Scientist: The target is a type II toxin-antitoxin system RelE/ParE family toxin from Chloroflexota.
Target sequence: MAFRDDLRQAFDLISHRPSVGAAATNVALPDVRRVYLGRIRYFIYYRVKPDQVEILALWHGNRGQNPEL
Starting binder, a minibinder: MKIKKFFFVEEDDEEAIIALLLAAVAQDLPREERKRKYREIMREMEREKVKKSFIRAFREFVKAAEEAEEEEGEEEDIYIIVRLKIKIK

Computed backbone of the complex, before any changes:
């Protein structure tokens, strides 16, 4: 239940303000941003396109490796 | 070694999108908890009247992941990277 609310809030935030995420320099793909959901300890990796956002990965902050995007 | 599978979808039904995000989170759970969570996600999509074609596709994806896990044994992790296209509001 708590995960659902946090994910919905993140989805709404990214949908309305897609530039809010920090540049994700830890992945090979260009133009990737990420937001950290501190309550659930997940990163959301995404890319902004002219009319859409591509959600690329949900990635737990405790993992020892970066997502292979 | 981790096996990665991509689930590509363009979707604008918020409940379907949240279901996919929950599924991506659930893949980090132990196998039995993950299976229970997938069933819970599918029941919630039905309750929220998500398109039946989407629920069917999700069920087939979960089935394929379970079959791959059985083929590789319980020591191999199935890794799902969810890719979604959402409209900017």
């Amino acid at each position: 239940m708590a995960f659902r609310d946090d994910l919905r809030q993140a989805f709404d935030l990214i949908s309305h303000r897609p530039s809010v995420g920090a540049a994700a320099t830890n992945v090979a793909l260009p133009d990737v941003r990420r937001v950290y959901l501190g309550r659930i300890r997940y990163f959301i990796y995404y890319r902004v396109k002219p009319d859409q956002v591509e959600i690329l990965a949900l990635w737990h902050g405790n993992r020892g490796q970066n997502p292979e995007l | 070694m981790k096996i990665k599978k991509f689930f590509f979808v363009e979707e604008d039904d918020e409940e379907a999108i949240i279901a996919l995000l929950l599924a991506a989170v659930a893949q980090d759970l132990p196998r039995e908890e993950r299976k229970r969570k997938y069933r819970e996600i599918m029941r919630e999509m039905e309750r929220e009247k998500v398109k039946k074609s989407f629920i069917r596709a999700f069920r087939e994806f979960v089935k394929a992941a379970e079959e791959a896990e059985e083929e590789e044994g319980e020591e191999e992790d199935i890794y799902i990277i969810v890719r979604l296209k959402i409209k900017i509001k």
Both the structures and the binding outcomes here are computed predictions, and only experiments could confirm them. The first variant carries three substitutions in the binder: p.Leu22Phe in helix 1, p.Ile86His in strand 2 and p.Lys89Glu in the C-terminal loop. How does it compare with the starting design?

Colleague: It scores far below it, so the starting design stays the current lead. There, binder Leu22 packs against target Phe3, Arg4 and Leu7. Binder Ile86 sits on target Phe11 and Val53 and pairs with Val53 through the backbone, while Lys89 makes a backbone hydrogen bond to target Ser15. With all three changed, the model offers no binding pose it trusts. One possible reason is that histidine is more polar than the isoleucine it replaces beside Phe11 and Val53, but the three changes can't be separated.

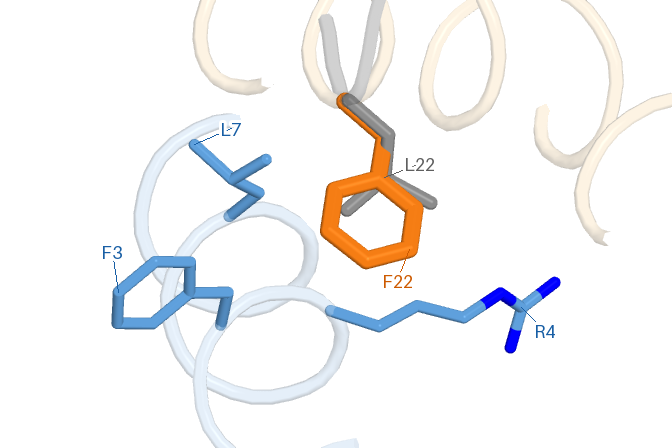
Close-up of p.Leu22Phe, with the old side chain in gray, the new one in orange, and target residues Phe3, Arg4 and Leu7 in blue. Here and below, any dashes link polar atoms that lie close in one sampled model; a bond that most other predictions lack is treated as absent in the text.

Scientist: Next come p.Ala19Leu and p.Ala24Val in helix 1, with p.Arg31Lys in helix 2. What do they do to the starting design?

Colleague: This variant scores above it and becomes the current lead, so all three substitutions carry forward. Leu19 only grazes target Arg4, where Ala19 had no steady contact. Val24 stays on target Leu58, as Ala24 did, and residue 31 touches nothing on the target either way. Elsewhere, binder Ile3 and Ile81 now reach target Trp59, and Val25 reaches Leu58. The gain may come from the extra nonpolar contact, though no single substitution can claim it.

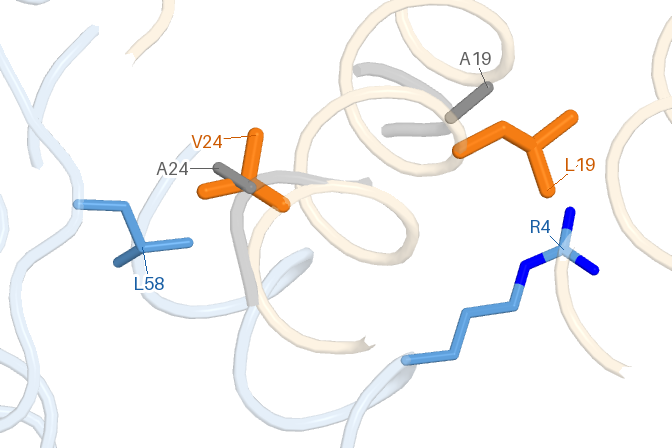
Close-up of p.Ala24Val and p.Ala19Leu, with target residues Arg4 and Leu58.

Scientist: On that lead, p.Lys37Arg goes into helix 2, and p.Arg83Lys and p.Leu84Phe into strand 2. Better or worse?

Colleague: Worse: it scores below the current lead, which stays. Arg83 had packed on target Leu56 and used its side chain to hydrogen-bond the backbone of Leu69. Lys83 loses both and merely brushes Ile55. Phe84 keeps its backbone pairing and packing with Ile55 and adds Phe11, while Arg37 settles on target Met1. The lost Arg83 contacts may outweigh those gains, since lysine keeps the charge but has fewer groups for hydrogen bonding.

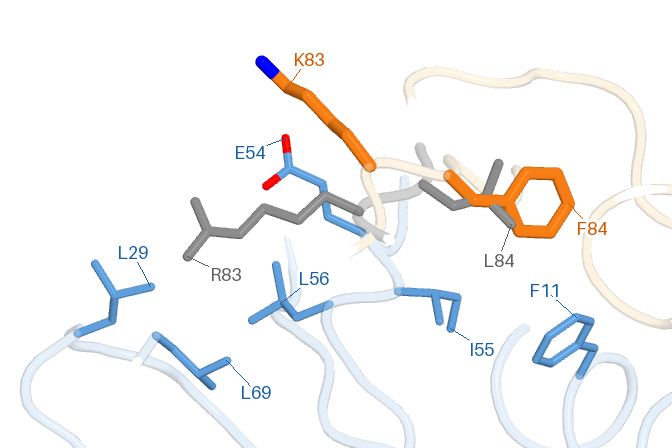
Close-up of p.Leu84Phe and p.Arg83Lys, with target residues Phe11, Ile55, Leu56 and Leu69 among those drawn.

Scientist: Two neighbors in helix 1 change together: p.Leu21Ile and p.Leu22Met. What happens?

Colleague: The pair scores below the current lead and is dropped. Ile21 still packs on target Leu7 and Leu58, just as Leu21 did. Met22 keeps Arg4 but trades Phe3 and Leu7 for Met1. Nearby, binder Glu14 loses its salt bridge to target Arg8. The reduced nonpolar contact at position 22 could explain the drop, but the pair was not split.

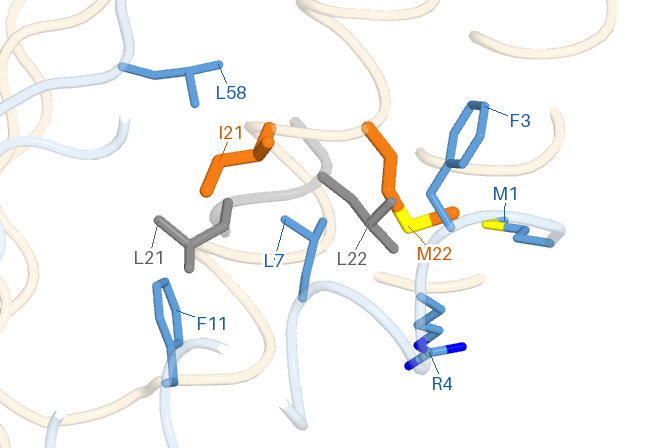
Close-up of p.Leu22Met and p.Leu21Ile, with target residues Met1, Phe3, Arg4, Leu7 and Leu58 among those drawn.

Scientist: p.Leu21Ile returns, this time with p.Val25Arg one helical turn further along. How does that fare?

Colleague: It scores far below the current lead, which holds. Val25 had rested on target Phe3, Tyr42 and Leu58, and now no trustworthy pose remains. The previous variant carried p.Leu21Ile and still gave a pose, so suspicion falls on Arg25, whose charge suits that largely nonpolar patch poorly. That is an inference, as p.Val25Arg was not tried alone.

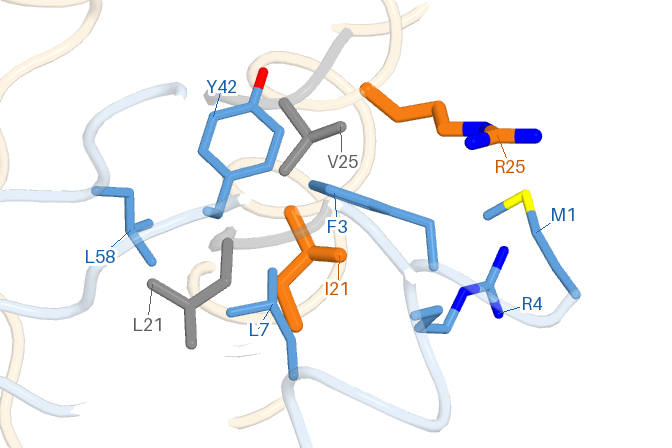
Close-up of p.Val25Arg and p.Leu21Ile, with target residues Phe3, Leu7, Tyr42 and Leu58 among those drawn.

Scientist: Now p.Ile17Ala in helix 1 joins p.Lys85Pro and p.Ile86Leu in strand 2. Where does that land?

Colleague: Below the current lead, so none of the three is kept. The binder shifts on the target. Leu86 now pairs with the backbone of Asp51 instead of Val53, and it loses Phe11 while picking up Pro18, Asp51 and Gln52. Pro85 has only light contact where Lys85 packed on Gln52, and Ala17 hardly reaches Phe11. Proline may disturb the strand, because its backbone has no N–H to donate, but the shift can't be pinned on it alone.

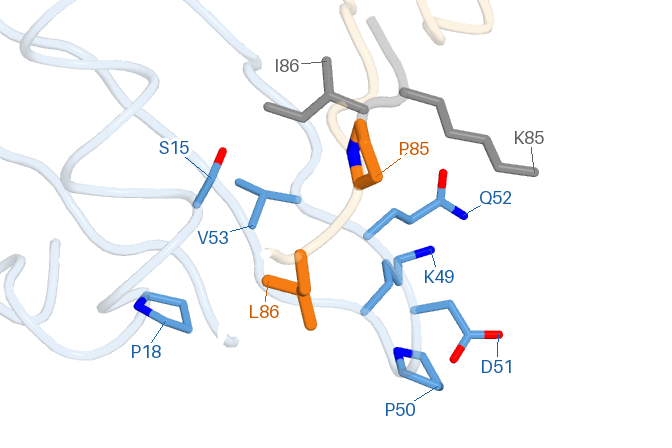
Close-up of p.Ile86Leu and p.Lys85Pro, the old binder laid onto the new pose, with target residues Pro18, Asp51, Gln52 and Val53 among those drawn.

Scientist: The next variant has p.Glu14Leu and p.Leu22Lys in helix 1, plus p.Arg83Ile in strand 2. What is its result?

Colleague: It scores far below the current lead, again without a credible pose. Glu14 had bridged to target Arg8 and packed on Phe11, although it also sat near the like-charged Asp12. Leu22 had packed on Phe3, Arg4 and Leu7, and Arg83 had held Leu56 and the backbone of Leu69. Lys22 would bring positive charge close to target Arg4, a plausible problem, but three changes at once leave the cause open.

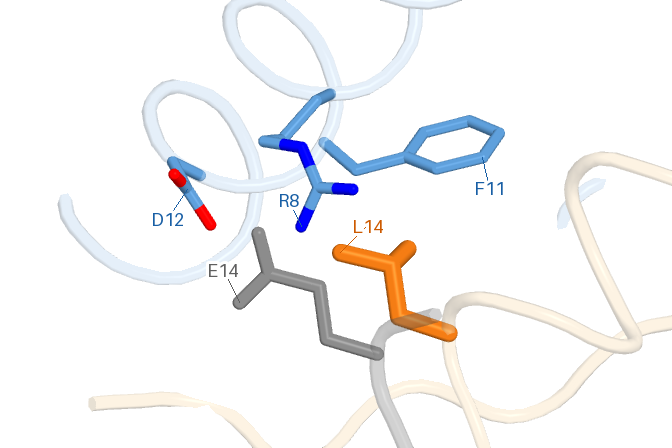
Close-up of p.Glu14Leu, with target residues Arg8, Phe11 and Asp12.

Scientist: And p.Ile17Lys in helix 1 with p.Ile86Tyr in strand 2?

Colleague: That one scores below the current lead, which is unchanged. Lys17 has no steady contact, whereas Ile17 packed on target Phe11. Tyr86 keeps the backbone bond to Val53 and the packing on Phe11, but its other packing partner becomes Ile55 rather than Val53. Glu14 also lets go of both Arg8 and Phe11. A charged lysine is a poor match for Phe11, which may contribute.

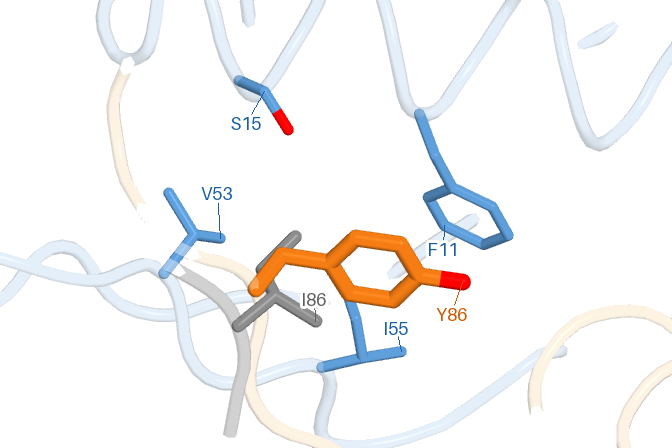
Close-up of p.Ile86Tyr, with target residues Phe11, Ser15, Val53 and Ile55.

Scientist: Consider p.Glu14Met in helix 1, p.Lys85Leu in strand 2 and p.Lys89His in the C-terminal loop.

Colleague: Together they score far below the current lead and are discarded. Met14 still packs on target Phe11 but can't form the salt bridge to Arg8. Leu85 keeps Gln52 and adds Glu54. His89 keeps its backbone bond to Ser15 and its packing on His16. With so much preserved, the contacts don't account for so large a drop.

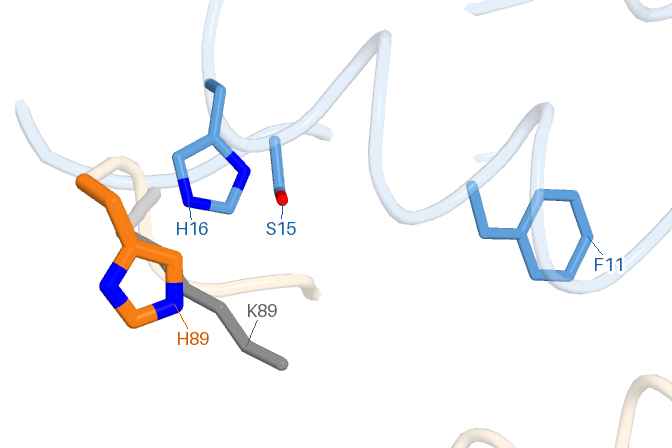
Close-up of p.Lys89His, with target residues Phe11, Ser15 and His16.

Scientist: Two larger aromatics follow: p.Val25Phe in helix 1 and p.Val82Trp in strand 2. Do they help?

Colleague: No, the variant scores far below the current lead, and the model finds no reliable pose. Val25 had packed on target Phe3, Tyr42 and Leu58, while Val82 lay lightly against Ile55, Leu56 and Ala57. The likeliest reading is that one or both rings are too bulky for these spots, though which one matters is unknown.

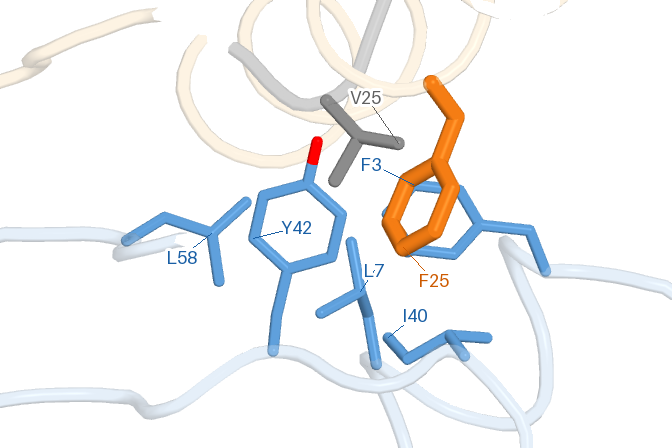
Close-up of p.Val25Phe, with target residues Phe3, Leu7, Ile40, Tyr42 and Leu58.

Scientist: What about p.Ile3Met in the N-terminal loop with p.Ile86Leu in strand 2?

Colleague: This pair scores above the current lead and replaces it, so Met3 and Leu86 carry forward. Met3 stays on target Trp59 and adds Arg63. Leu86 keeps Phe11, Val53 and the backbone bond to Val53, and adds Ile55. There are losses too: Glu14 gives up its bridge to Arg8, and Lys5 its hydrogen bond to the backbone of Leu69. Broader nonpolar packing may compensate, with credit shared between the two.

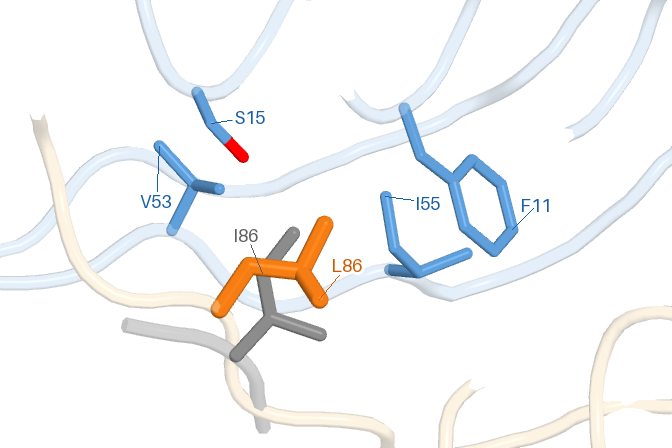
Close-up of p.Ile86Leu, with target residues Phe11, Ser15, Val53 and Ile55.

Scientist: From this new lead, p.Glu40Leu changes helix 2, and p.Leu86Met and p.Lys87Ser change strand 2. Outcome?

Colleague: It scores below the current lead, so Glu40, Leu86 and Lys87 stay. Leu40 barely meets target Met1, on which Glu40 had packed. Met86 retains Phe11, Ile55 and the backbone pairing but loses its packing on Val53. Ser87 makes the same faint contacts as Lys87, and Lys89 loses a salt bridge to Asp12. Those modest losses fit the result without singling out a culprit.

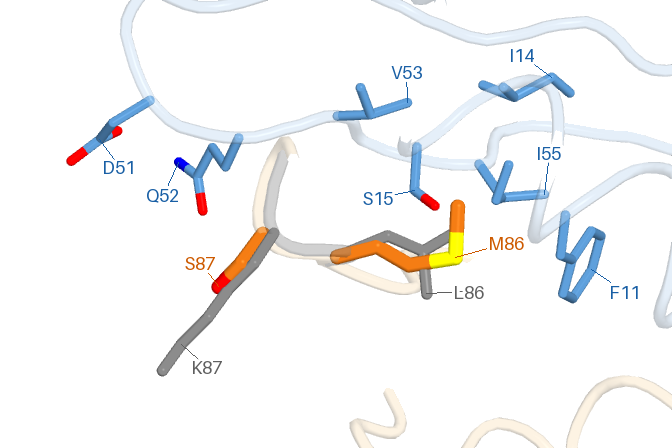
Close-up of p.Leu86Met and p.Lys87Ser, with target residues Phe11, Asp51, Gln52, Val53 and Ile55 among those drawn.

Scientist: Then p.Asp77Gln in a loop, p.Leu84Gln in strand 2 and p.Ile88Gly in the C-terminal loop. What do the predictions say?

Colleague: Far below the current lead, and the binder's pose shifts. Gln77 packs on target Trp59 but loses Asp77's salt bridge to Arg63. Gln84 gives up Ile55, and its backbone bond moves to Val53. Gly88 loses everything Ile88 had: Pro18, Asp51, Gln52, Val53 and a backbone bond to Asp51. Glycine has no side chain to pack there, so it may be part of the cause, alongside the other two.

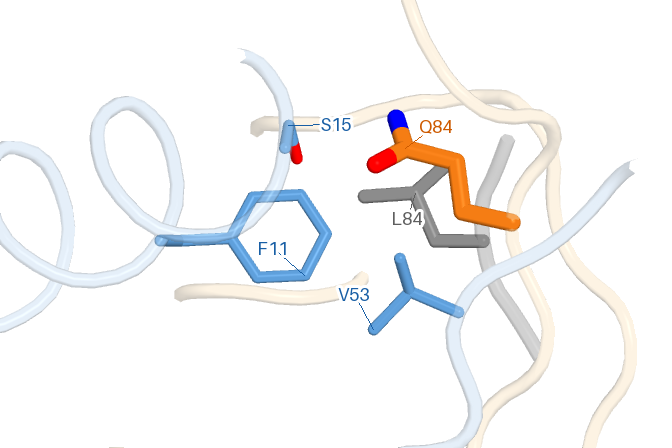
Close-up of p.Leu84Gln, the old binder laid onto the new pose, with target residues Phe11, Ser15 and Val53.

Scientist: Two subtler swaps: p.Val25Ile in helix 1 and p.Ile80Val in strand 2. Any effect?

Colleague: Yes, the variant scores above the current lead and takes its place, with both substitutions kept. Ile25 holds target Phe3 and Tyr42 and also packs on Ile40 and Leu58. Val80 touches Leu56 and Ala57 as lightly as Ile80 did. Isoleucine's slightly larger nonpolar side chain plausibly fills this patch better, though p.Ile80Val came along with it.

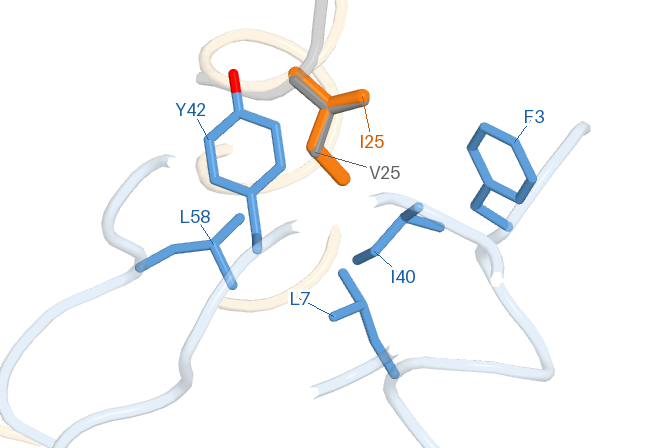
Close-up of p.Val25Ile, with target residues Phe3, Leu7, Ile40, Tyr42 and Leu58.

Scientist: Next, p.Leu29Met and p.Val50Ala in loops, with p.Val82Ala in strand 2.

Colleague: They score far below the current lead, which remains. Ala82 keeps the backbone pairing with target Leu56 but loses Val82's packing on Ile55 and Leu56, as expected for a smaller side chain. Residues 29 and 50 have no steady target contact before or after, so any effect they have would be indirect.

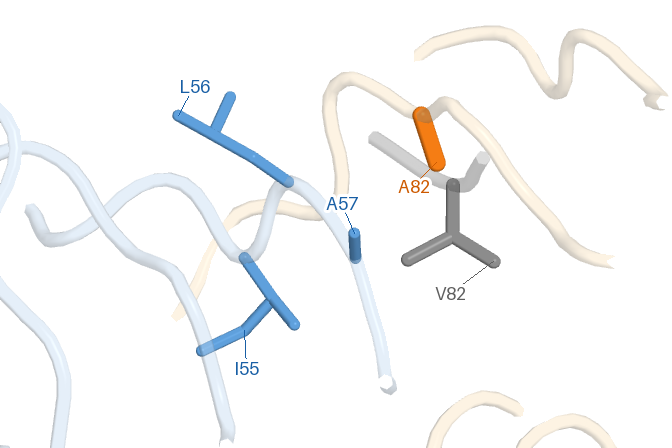
Close-up of p.Val82Ala, with target residues Ile55, Leu56 and Ala57.

Scientist: And p.Leu21Ser in helix 1, with p.Glu72Gly and p.Glu75Pro in a loop?

Colleague: That variant also scores far below the current lead. Ser21 still touches target Leu58, and Leu7 as well, but it is small and polar among leucines, which may weaken the packing. Residues 72 and 75 never meet the target. The contacts alone don't explain the size of the fall.

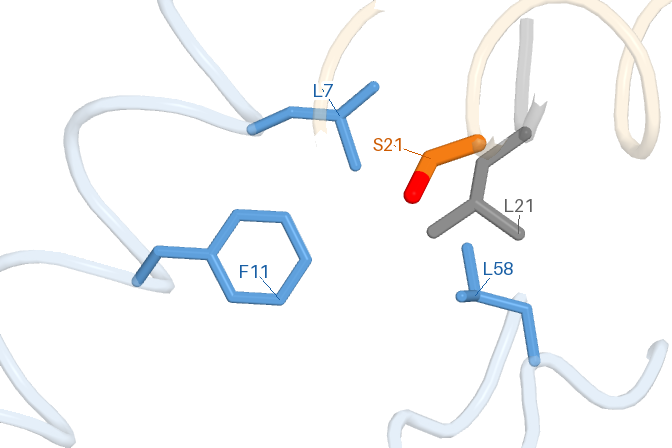
Close-up of p.Leu21Ser, with target residues Leu7, Phe11 and Leu58.

Scientist: Which design finishes best?

Colleague: The lead set by p.Val25Ile and p.Ile80Val. It also carries Met3, Leu19, Val24, Lys31 and Leu86, and it is predicted to score far above the starting design.
Final binder: MKMKKFFFVEEDDEEAIILLLLAVIAQDLPKEERKRKYREIMREMEREKVKKSFIRAFREFVKAAEEAEEEEGEEEDIYVIVRLKLKIK

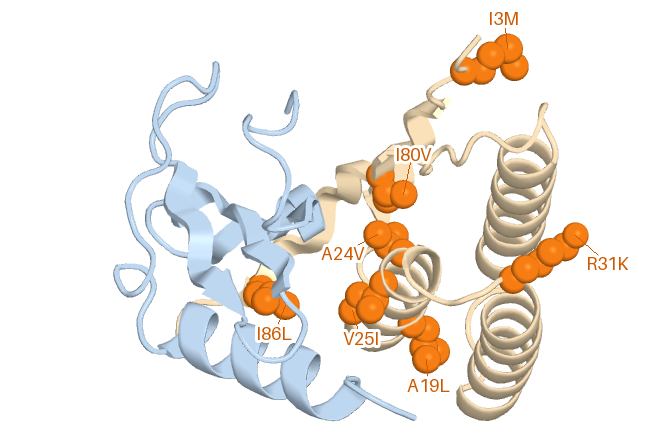
The whole final complex, with the target in pale blue, the binder in pale orange, and the side chains that differ from the start as orange spheres.

Scientist: So what does this target want from a binder?

Colleague: The predictions favor two nonpolar surfaces framed by charge. In helix 1, binder positions 21, 22 and 25 face target Phe3, Leu7, Tyr42 and Leu58. Leucine is the best residue tried at 21 and 22, and isoleucine at 25, where valine is serviceable but arginine and phenylalanine appear in variants that lose their pose.

In strand 2, positions 82, 84 and 86 pair with the target strand and pack around Phe11, Val53 and Ile55. They favor valine, leucine and leucine, and Ile88 extends that contact to Pro18. Arg83 earns its place by reaching Leu56 and the backbone of Leu69, and both replacements tried there score lower.

Around the edges, acidic residues suit the target's arginines: Glu15, Glu44 and Glu48 meet Arg4, and Asp77 meets Arg63. Glu14 also looks worth keeping, although its bridge to Arg8 is absent from the final design.

What to avoid is charge or strong polarity in the nonpolar patches, oversized rings at 25 or 82, and proline at 85 or glycine at 88. Most of these cautions come from substitutions made together, so they are leads to test one at a time.